User: Which surface of the target, a Cupin type-2 domain-containing protein, does this 85-residue minibinder cover?

Target: MYNKNSSDGYRSTIEGIKQKILVYGENTLMEELKMKKGTRIPTHQHPQEQTGYLVTGKTRLTINDQVYNCNPGDSWCIPCNAKHANYAIRDSVIIEIFSPVREDLHPDTEYAPFIQSWNR

Starting binder: GLNELRKILKIQRKLLKKVQKQAKKAKTPENAEKWIKLIEEFFDEVSKFLAEFKKEMKKGPSKELEELFKEHKKIMKEIYKVFPL

A model of the two together, with the target as the first chain:
Amino acid sequence: MYNKNSSDGYRSTIEGIKQKILVYGENTLMEELKMKKGTRIPTHQHPQEQTGYLVTGKTRLTINDQVYNCNPGDSWCIPCNAKHANYAIRDSVIIEIFSPVREDLHPDTEYAPFIQSWNR
Amino acid sequence: GLNELRKILKIQRKLLKKVQKQAKKAKTPENAEKWIKLIEEFFDEVSKFLAEFKKEMKKGPSKELEELFKEHKKIMKEIYKVFPL
Repeated sequence: MYNKNSSDGYRSTIEGIKQKILVYGENTLMEELKMKKGTRIPTHQHPQEQTGYLVTGKTRLTINDQVYNCNPGDSWCIPCNAKHANYAIRDSVIIEIFSPVREDLHPDTEYAPFIQSWNR
Repeated sequence: GLNELRKILKIQRKLLKKVQKQAKKAKTPENAEKWIKLIEEFFDEVSKFLAEFKKEMKKGPSKELEELFKEHKKIMKEIYKVFPL
């Protein structure tokens, strides 16, 4: 699967935070996350392992009890079911990868309707 | 034990309903903050469930543990509908 960059496919659950599924295969799903300065993703967890990369901006990432100030070019791995949170110190762009694929983000889920064009 | 897992699941269900109700309220800063706090309370209970479940699985699998985990997974599917993050 190959996708060109576009302005389509963003959704927002939290004001000031946008998500877009970029690509996915059988085992991995890649998502772009855009966070306006001052927004936060609250502490949560999921069974999928998550890797991340800060493209631009600055965030405060919490994984379990550890706090990291992330700058562009920094990367991280959030283990399966590890509690994590993220706060945007500046307007930030993050690439995140989940393995296995997040079923809640899968094309067949009702809260990801635009994903139907990726098929199946 | 099993009773502790059942207690945690009841709390998870109660918090899920609160998250779902809060998500329907007007988009104000106060309502968003209340929703975020409920999300964090919910995931605190998820952590408790997973820790207690792991402890019980060391004693060996059972039909009762399998059913409780299935119930947990159903609750998790519902939270990800309103919190796909």

Advisor: Mostly loops. The binder's second helix lies along the target's Arg40 to Gln45 and reaches Asn81 and Lys83. Its third helix and C-terminal tail meet target residues including Ile14, Gln19, His46 and Arg102. All structures and binding effects here are computed, not measured, and may be mistaken.

User: Call the best design so far the reference. The first step is E40P/L85M. The binder's Glu40 pairs with target Arg40 and hydrogen-bonds to the Thr43 backbone, while its Leu85 touches target Ile14, Gln19 and Ile41. What is the net effect?

Advisor: A large predicted loss in binding, with no reliable placement on the target. Proline probably disturbs helix 2 and cannot make glutamate's polar contacts, though either change could contribute.

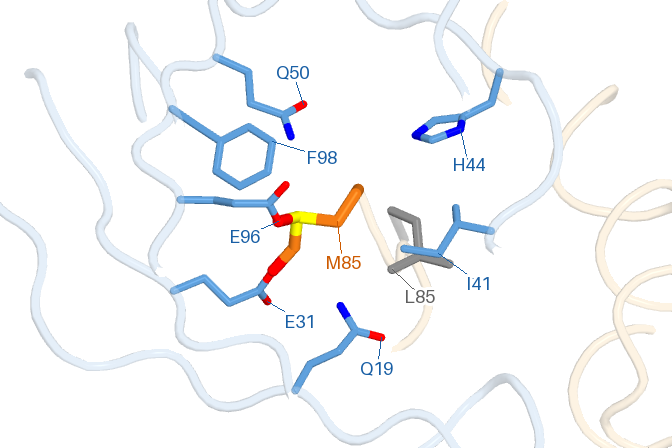
L85M near target Gln19, Ile41 and His44, with the old side chain gray, the new one orange and target residues blue. In every panel, a dashed line is a polar contact in that particular model; the discussion ignores those that don't recur across predictions.

User: Binder Phe43, in helix 2, rests against target His44 and Gln45. Is F43T expected to increase affinity?

Advisor: No, a steep decrease is expected, and the binding pose becomes uncertain. Threonine is likely too small to cover that loop as the ring does.

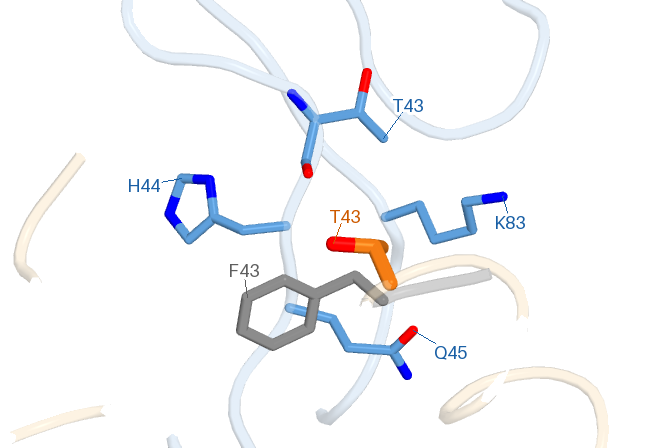
F43T on the reference pose, beside target His44 and Gln45.

User: Binder Val46, a turn further along, also touches target Gln45. Verdict on V46A?

Advisor: Strongly detrimental in the prediction, leaving no dependable pose. Alanine may leave Gln45 poorly covered, although that contact hardly explains so large an effect.

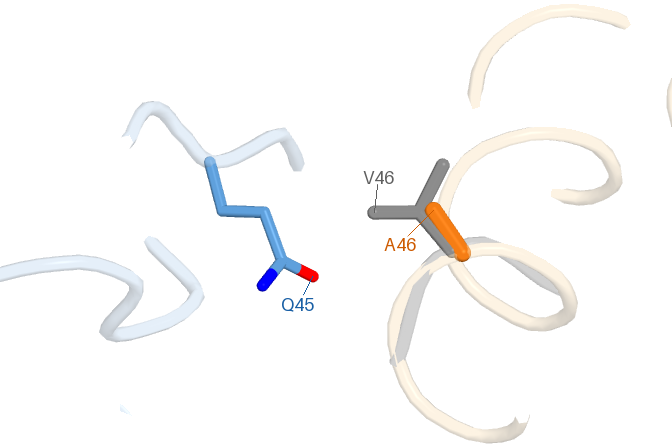
V46A on the reference pose, beside target Gln45.

User: Ser47 in binder helix 2 hydrogen-bonds to target Gln45. Briefly, what is the expected effect of S47L?

Advisor: It is expected to diminish binding greatly. No clear pose emerges, perhaps because leucine cannot make the bond and crowds a polar spot.

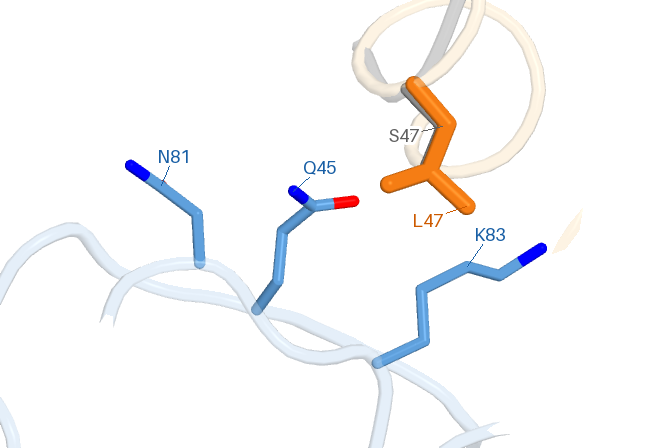
S47L on the reference pose, with target Gln45, Asn81 and Lys83.

User: E40T alone replaces the binder glutamate that contacts target Arg40, Pro42 and Thr43. What is the net effect?

Advisor: A large computed loss, with no trustworthy contacts to inspect. This isolates Glu40 and suggests that a short, neutral side chain cannot stand in for its reach and charge.

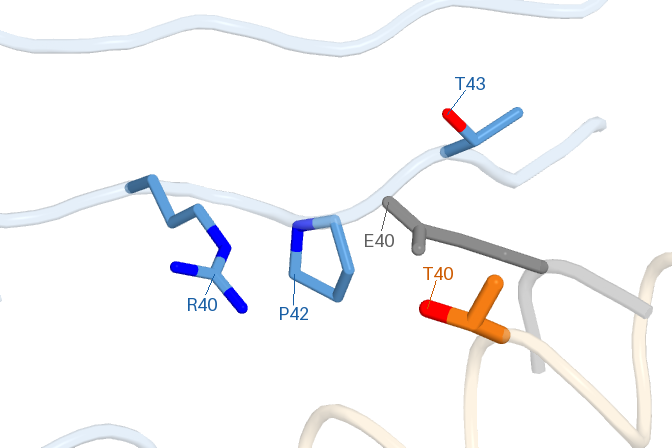
E40T with target Arg40, Pro42 and Thr43.

User: Binder Leu50, in helix 2, touches target Asn81, and the tail's Phe83 lies against target Pro42 and His44. Should L50I/F83Y raise affinity?

Advisor: No, a sharp drop is expected, and the binder's position is unclear. Isoleucine's branching may suit the helix less, or tyrosine's hydroxyl may lack room; the two cannot be separated here.

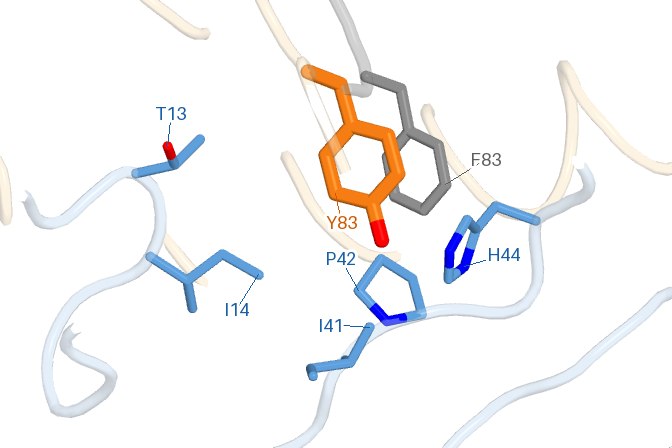
F83Y among target Ile41, Pro42 and His44.

User: Tyr80 in binder helix 3 hydrogen-bonds to the target's Gln45 backbone and touches His46 and Asp104. The tail's Pro84 meets target Arg11 and Thr13, its backbone bonding to Gln19. Verdict on Y80L/P84Y?

Advisor: Predicted to be highly detrimental, without a settled pose. Losing either the aromatic ring at 80 or proline's stiffening of the tail could be responsible.

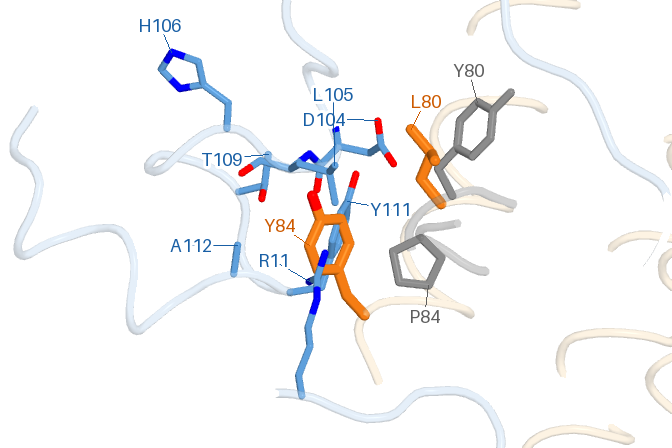
Y80L/P84Y on the reference pose, near target Arg11, Asp104 and Leu105.

User: Ile36 in binder helix 2 touches target Pro42. In short, what should I36F do?

Advisor: It is expected to enhance binding, and becomes the reference. Phe36 keeps the Pro42 contact and also reaches target Ile14 and Arg40. The broader ring plausibly bridges their nonpolar surfaces, including arginine's hydrocarbon stem.

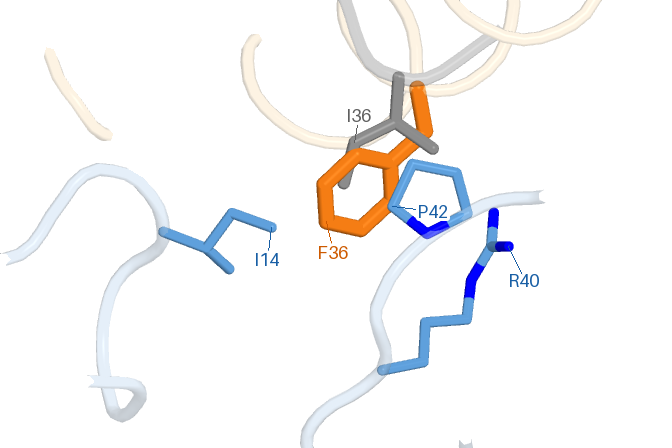
I36F with target Ile14, Arg40 and Pro42.

User: Phe53 in binder helix 2 only grazes target Trp118. What is the net effect of F53K?

Advisor: A large predicted loss, with the pose in doubt. So faint a contact does not explain it; Phe53 may instead support the binder's own fold.

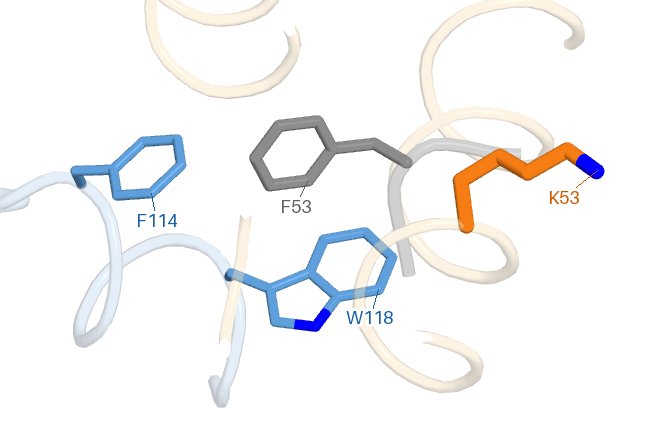
F53K on the reference pose, near target Phe114 and Trp118.

User: The binder's terminal Leu85 sits against target Ile14, Gln19 and Ile41, its backbone bonding to Arg102. Is L85D expected to increase affinity?

Advisor: No, a major decrease is expected, and no convincing pose remains. Burying a charged side chain between isoleucines is probably costly, even with an arginine nearby.

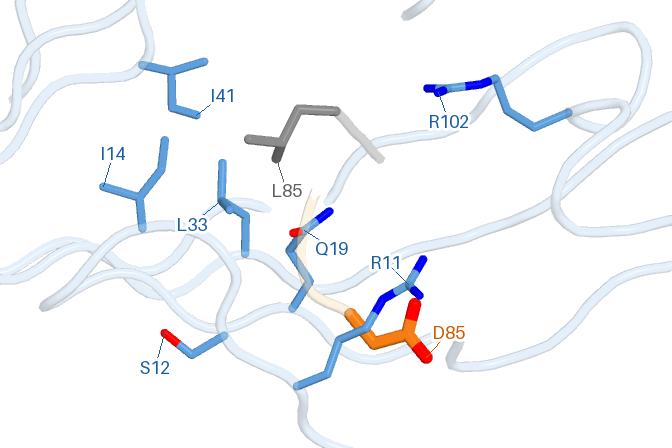
L85D on the reference pose, among target Ile14, Gln19, Ile41 and Arg102.

User: E40P/F83M replaces the binder's partner for target Arg40 and its ring against target Pro42 and His44. Verdict?

Advisor: Severely detrimental, as modelled, with no reliable arrangement. Proline may again distort the helix, so methionine's share is unknown.

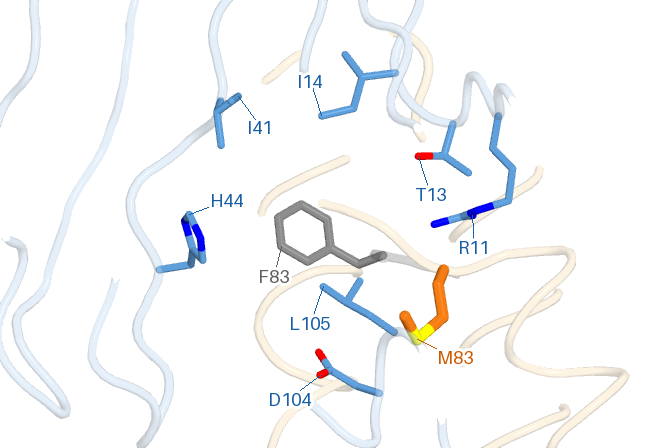
F83M near target Ile14, Ile41 and His44.

User: E40F/F53K changes that same glutamate and the binder ring that brushes target Trp118. What is the expected effect?

Advisor: Binding is expected to diminish greatly, and the pose is unresolved. Phenylalanine cannot form the salt bridge, but F53K is already damaging alone, so this says little about position 40.

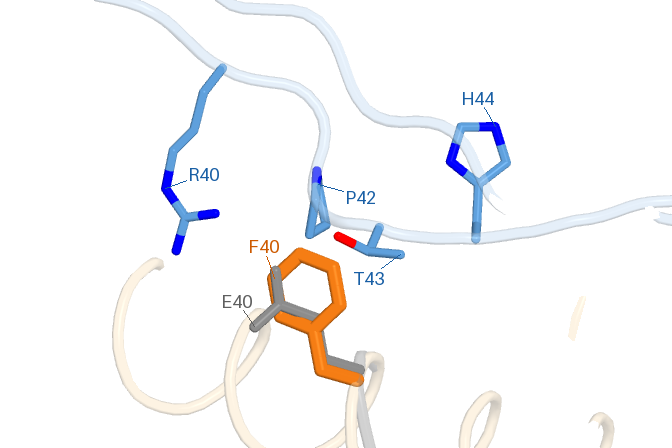
E40F on the reference pose, beside target Arg40, Pro42 and Thr43.

User: Phe69 in binder helix 3 has no lasting target contact, while binder Pro84 touches target Arg11 and Thr13. What is the net effect of F69W/P84D?

Advisor: A heavy predicted loss, without a credible pose. Aspartate could loosen the tail, or tryptophan could crowd the binder's helices.

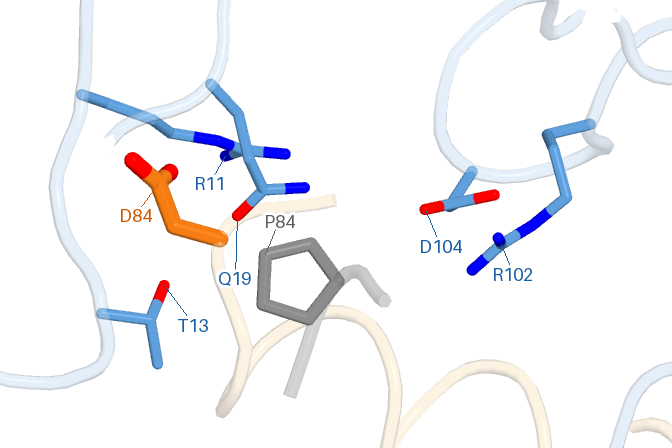
P84D on the reference pose, with target Arg11, Thr13 and Gln19.

User: F83M by itself replaces the binder ring lying on target Pro42 and His44. Should affinity rise?

Advisor: No, it is expected to fall a long way, and the placement is unreliable. This isolates Phe83, whose flat ring probably fits that surface better than flexible methionine does.

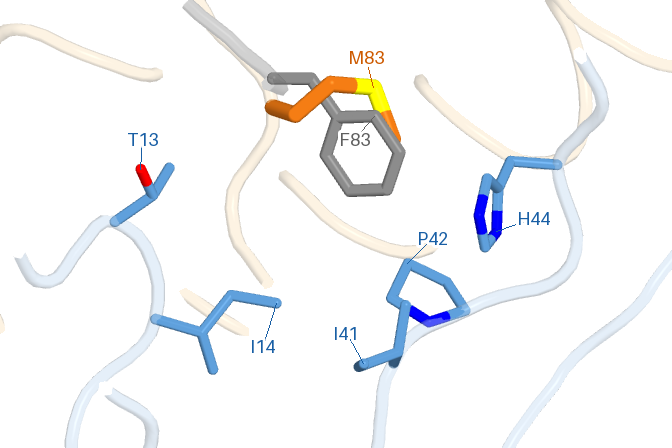
F83M on the reference pose, beside target Ile41, Pro42 and His44.

User: L65W/P84H alters binder Leu65, a helix 3 residue without a stable target contact, and the proline against target Arg11 and Thr13. Verdict?

Advisor: Very detrimental in the prediction, with no well-defined pose. Every Pro84 replacement so far fares badly, which hints that its rigidity matters, but each comes with a second change.

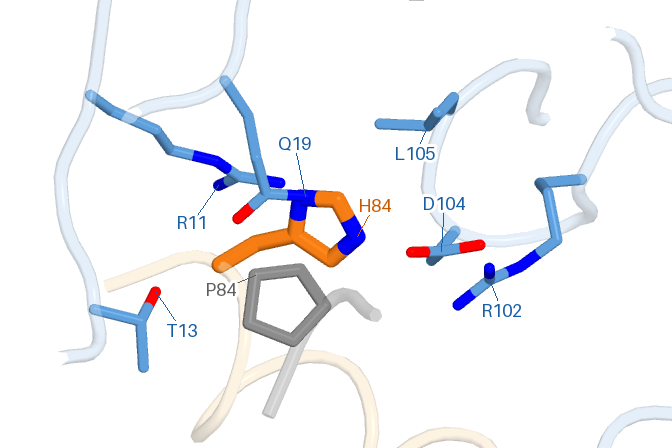
P84H on the reference pose, with target Arg11, Thr13 and Gln19.

User: L85F replaces the binder's last residue, which touches target Ile14, Gln19 and Ile41. Briefly, what is the expected effect?

Advisor: It is expected to enhance binding, and joins I36F in the reference. Phe85 keeps leucine's contacts and adds target Ile17 and His44, while binder Phe83 now touches target Ile41. The larger ring seems to fill this partly nonpolar pocket more completely.

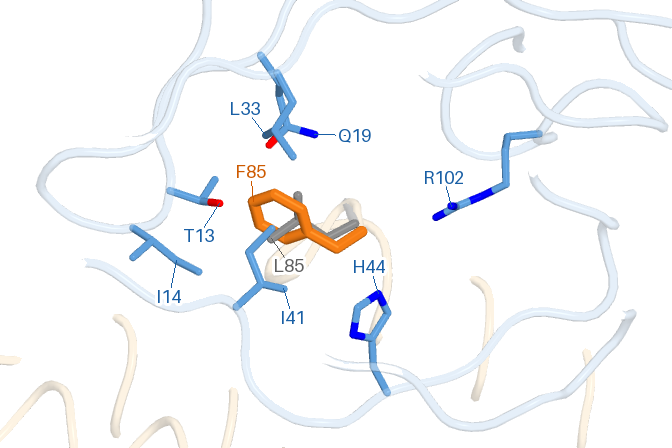
L85F among target Ile14, Gln19, Ile41 and His44.

User: Ala32 in binder helix 2 makes no persistent target contact, and binder Tyr80 bonds to the target's Gln45 backbone and touches Asp104. What is the net effect of A32R/Y80F?

Advisor: A predicted net gain, so both changes enter the reference. Arg32 forms a salt bridge with target Glu15. Phe80 gives up the hydrogen bond but rests against target His46 and Asp104, and binder Phe85 gains a backbone hydrogen bond to target His44. The new charge pair may help, and a ring may suffice at 80, but neither change is tested alone.

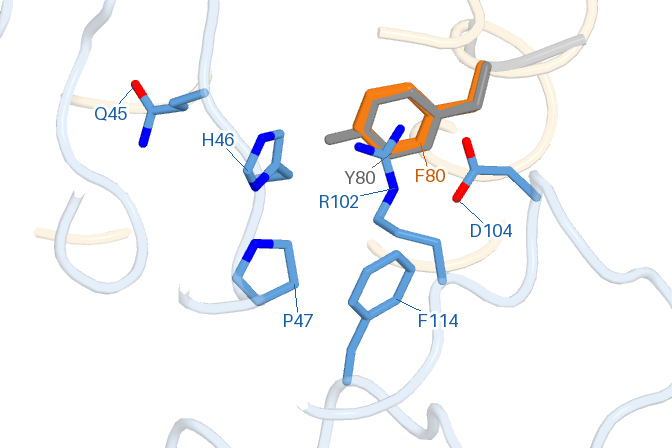
Y80F with target Gln45, His46 and Asp104.

User: Binder Glu40 contacts target Arg40, Pro42 and Thr43, and Lys77 in binder helix 3 just brushes target Glu103. Is E40D/K77Q expected to increase affinity?

Advisor: No, a large decrease is expected. Asp40 loses the salt bridge and the hydrogen bond, and only skims Pro42 and Thr43. Gln77 still brushes Glu103, while binder Phe80 trades target His46 for Arg102. Aspartate is probably too short despite having the same charge, though K77Q may contribute.

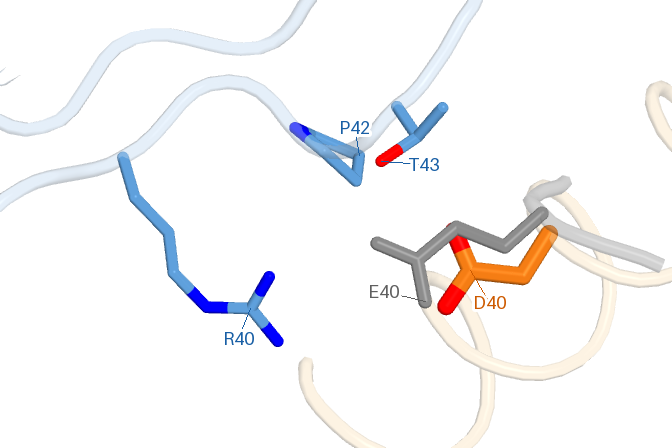
E40D with target Arg40, Pro42 and Thr43.

User: Which design comes out best overall?

Advisor: The one carrying A32R/I36F/Y80F/L85F. It is predicted to bind far better than the starting binder, and its interface is modelled with confidence.

Final binder: GLNELRKILKIQRKLLKKVQKQAKKAKTPENREKWFKLIEEFFDEVSKFLAEFKKEMKKGPSKELEELFKEHKKIMKEIFKVFPF

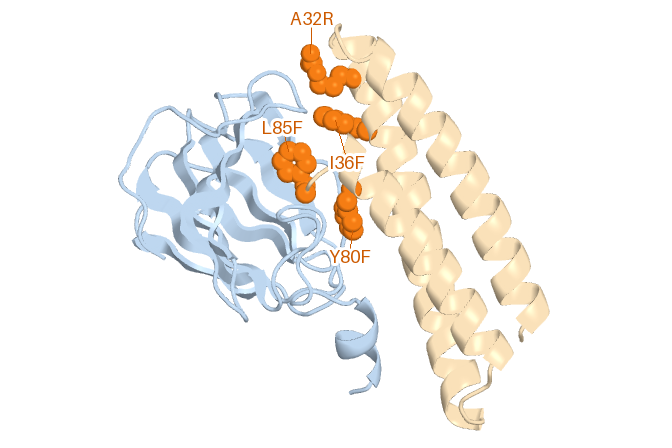
The whole final complex, with the target pale blue, the binder pale orange and the side chains changed by A32R/I36F/Y80F/L85F as orange spheres.

User: What does this target want from a binder?

Advisor: The predictions favor aromatic rings at binder positions 36, 43, 83 and 85, covering target Ile14 and the stretch from Arg40 to Gln45. They favor full-length glutamate at 40, reaching target Arg40 and the Thr43 backbone, with Val46 and a small, polar Ser47 against target Gln45. Binder Arg32, facing target Glu15, and Phe80 are supported as a pair. Binder Phe53 is worth keeping, and so, less certainly, is Pro84.

They disfavor shortening or neutralizing the binder's Glu40, shrinking 43 or 46, placing a bulky nonpolar side chain at 47, removing the ring at 83, and putting a charged side chain at 53 or 85.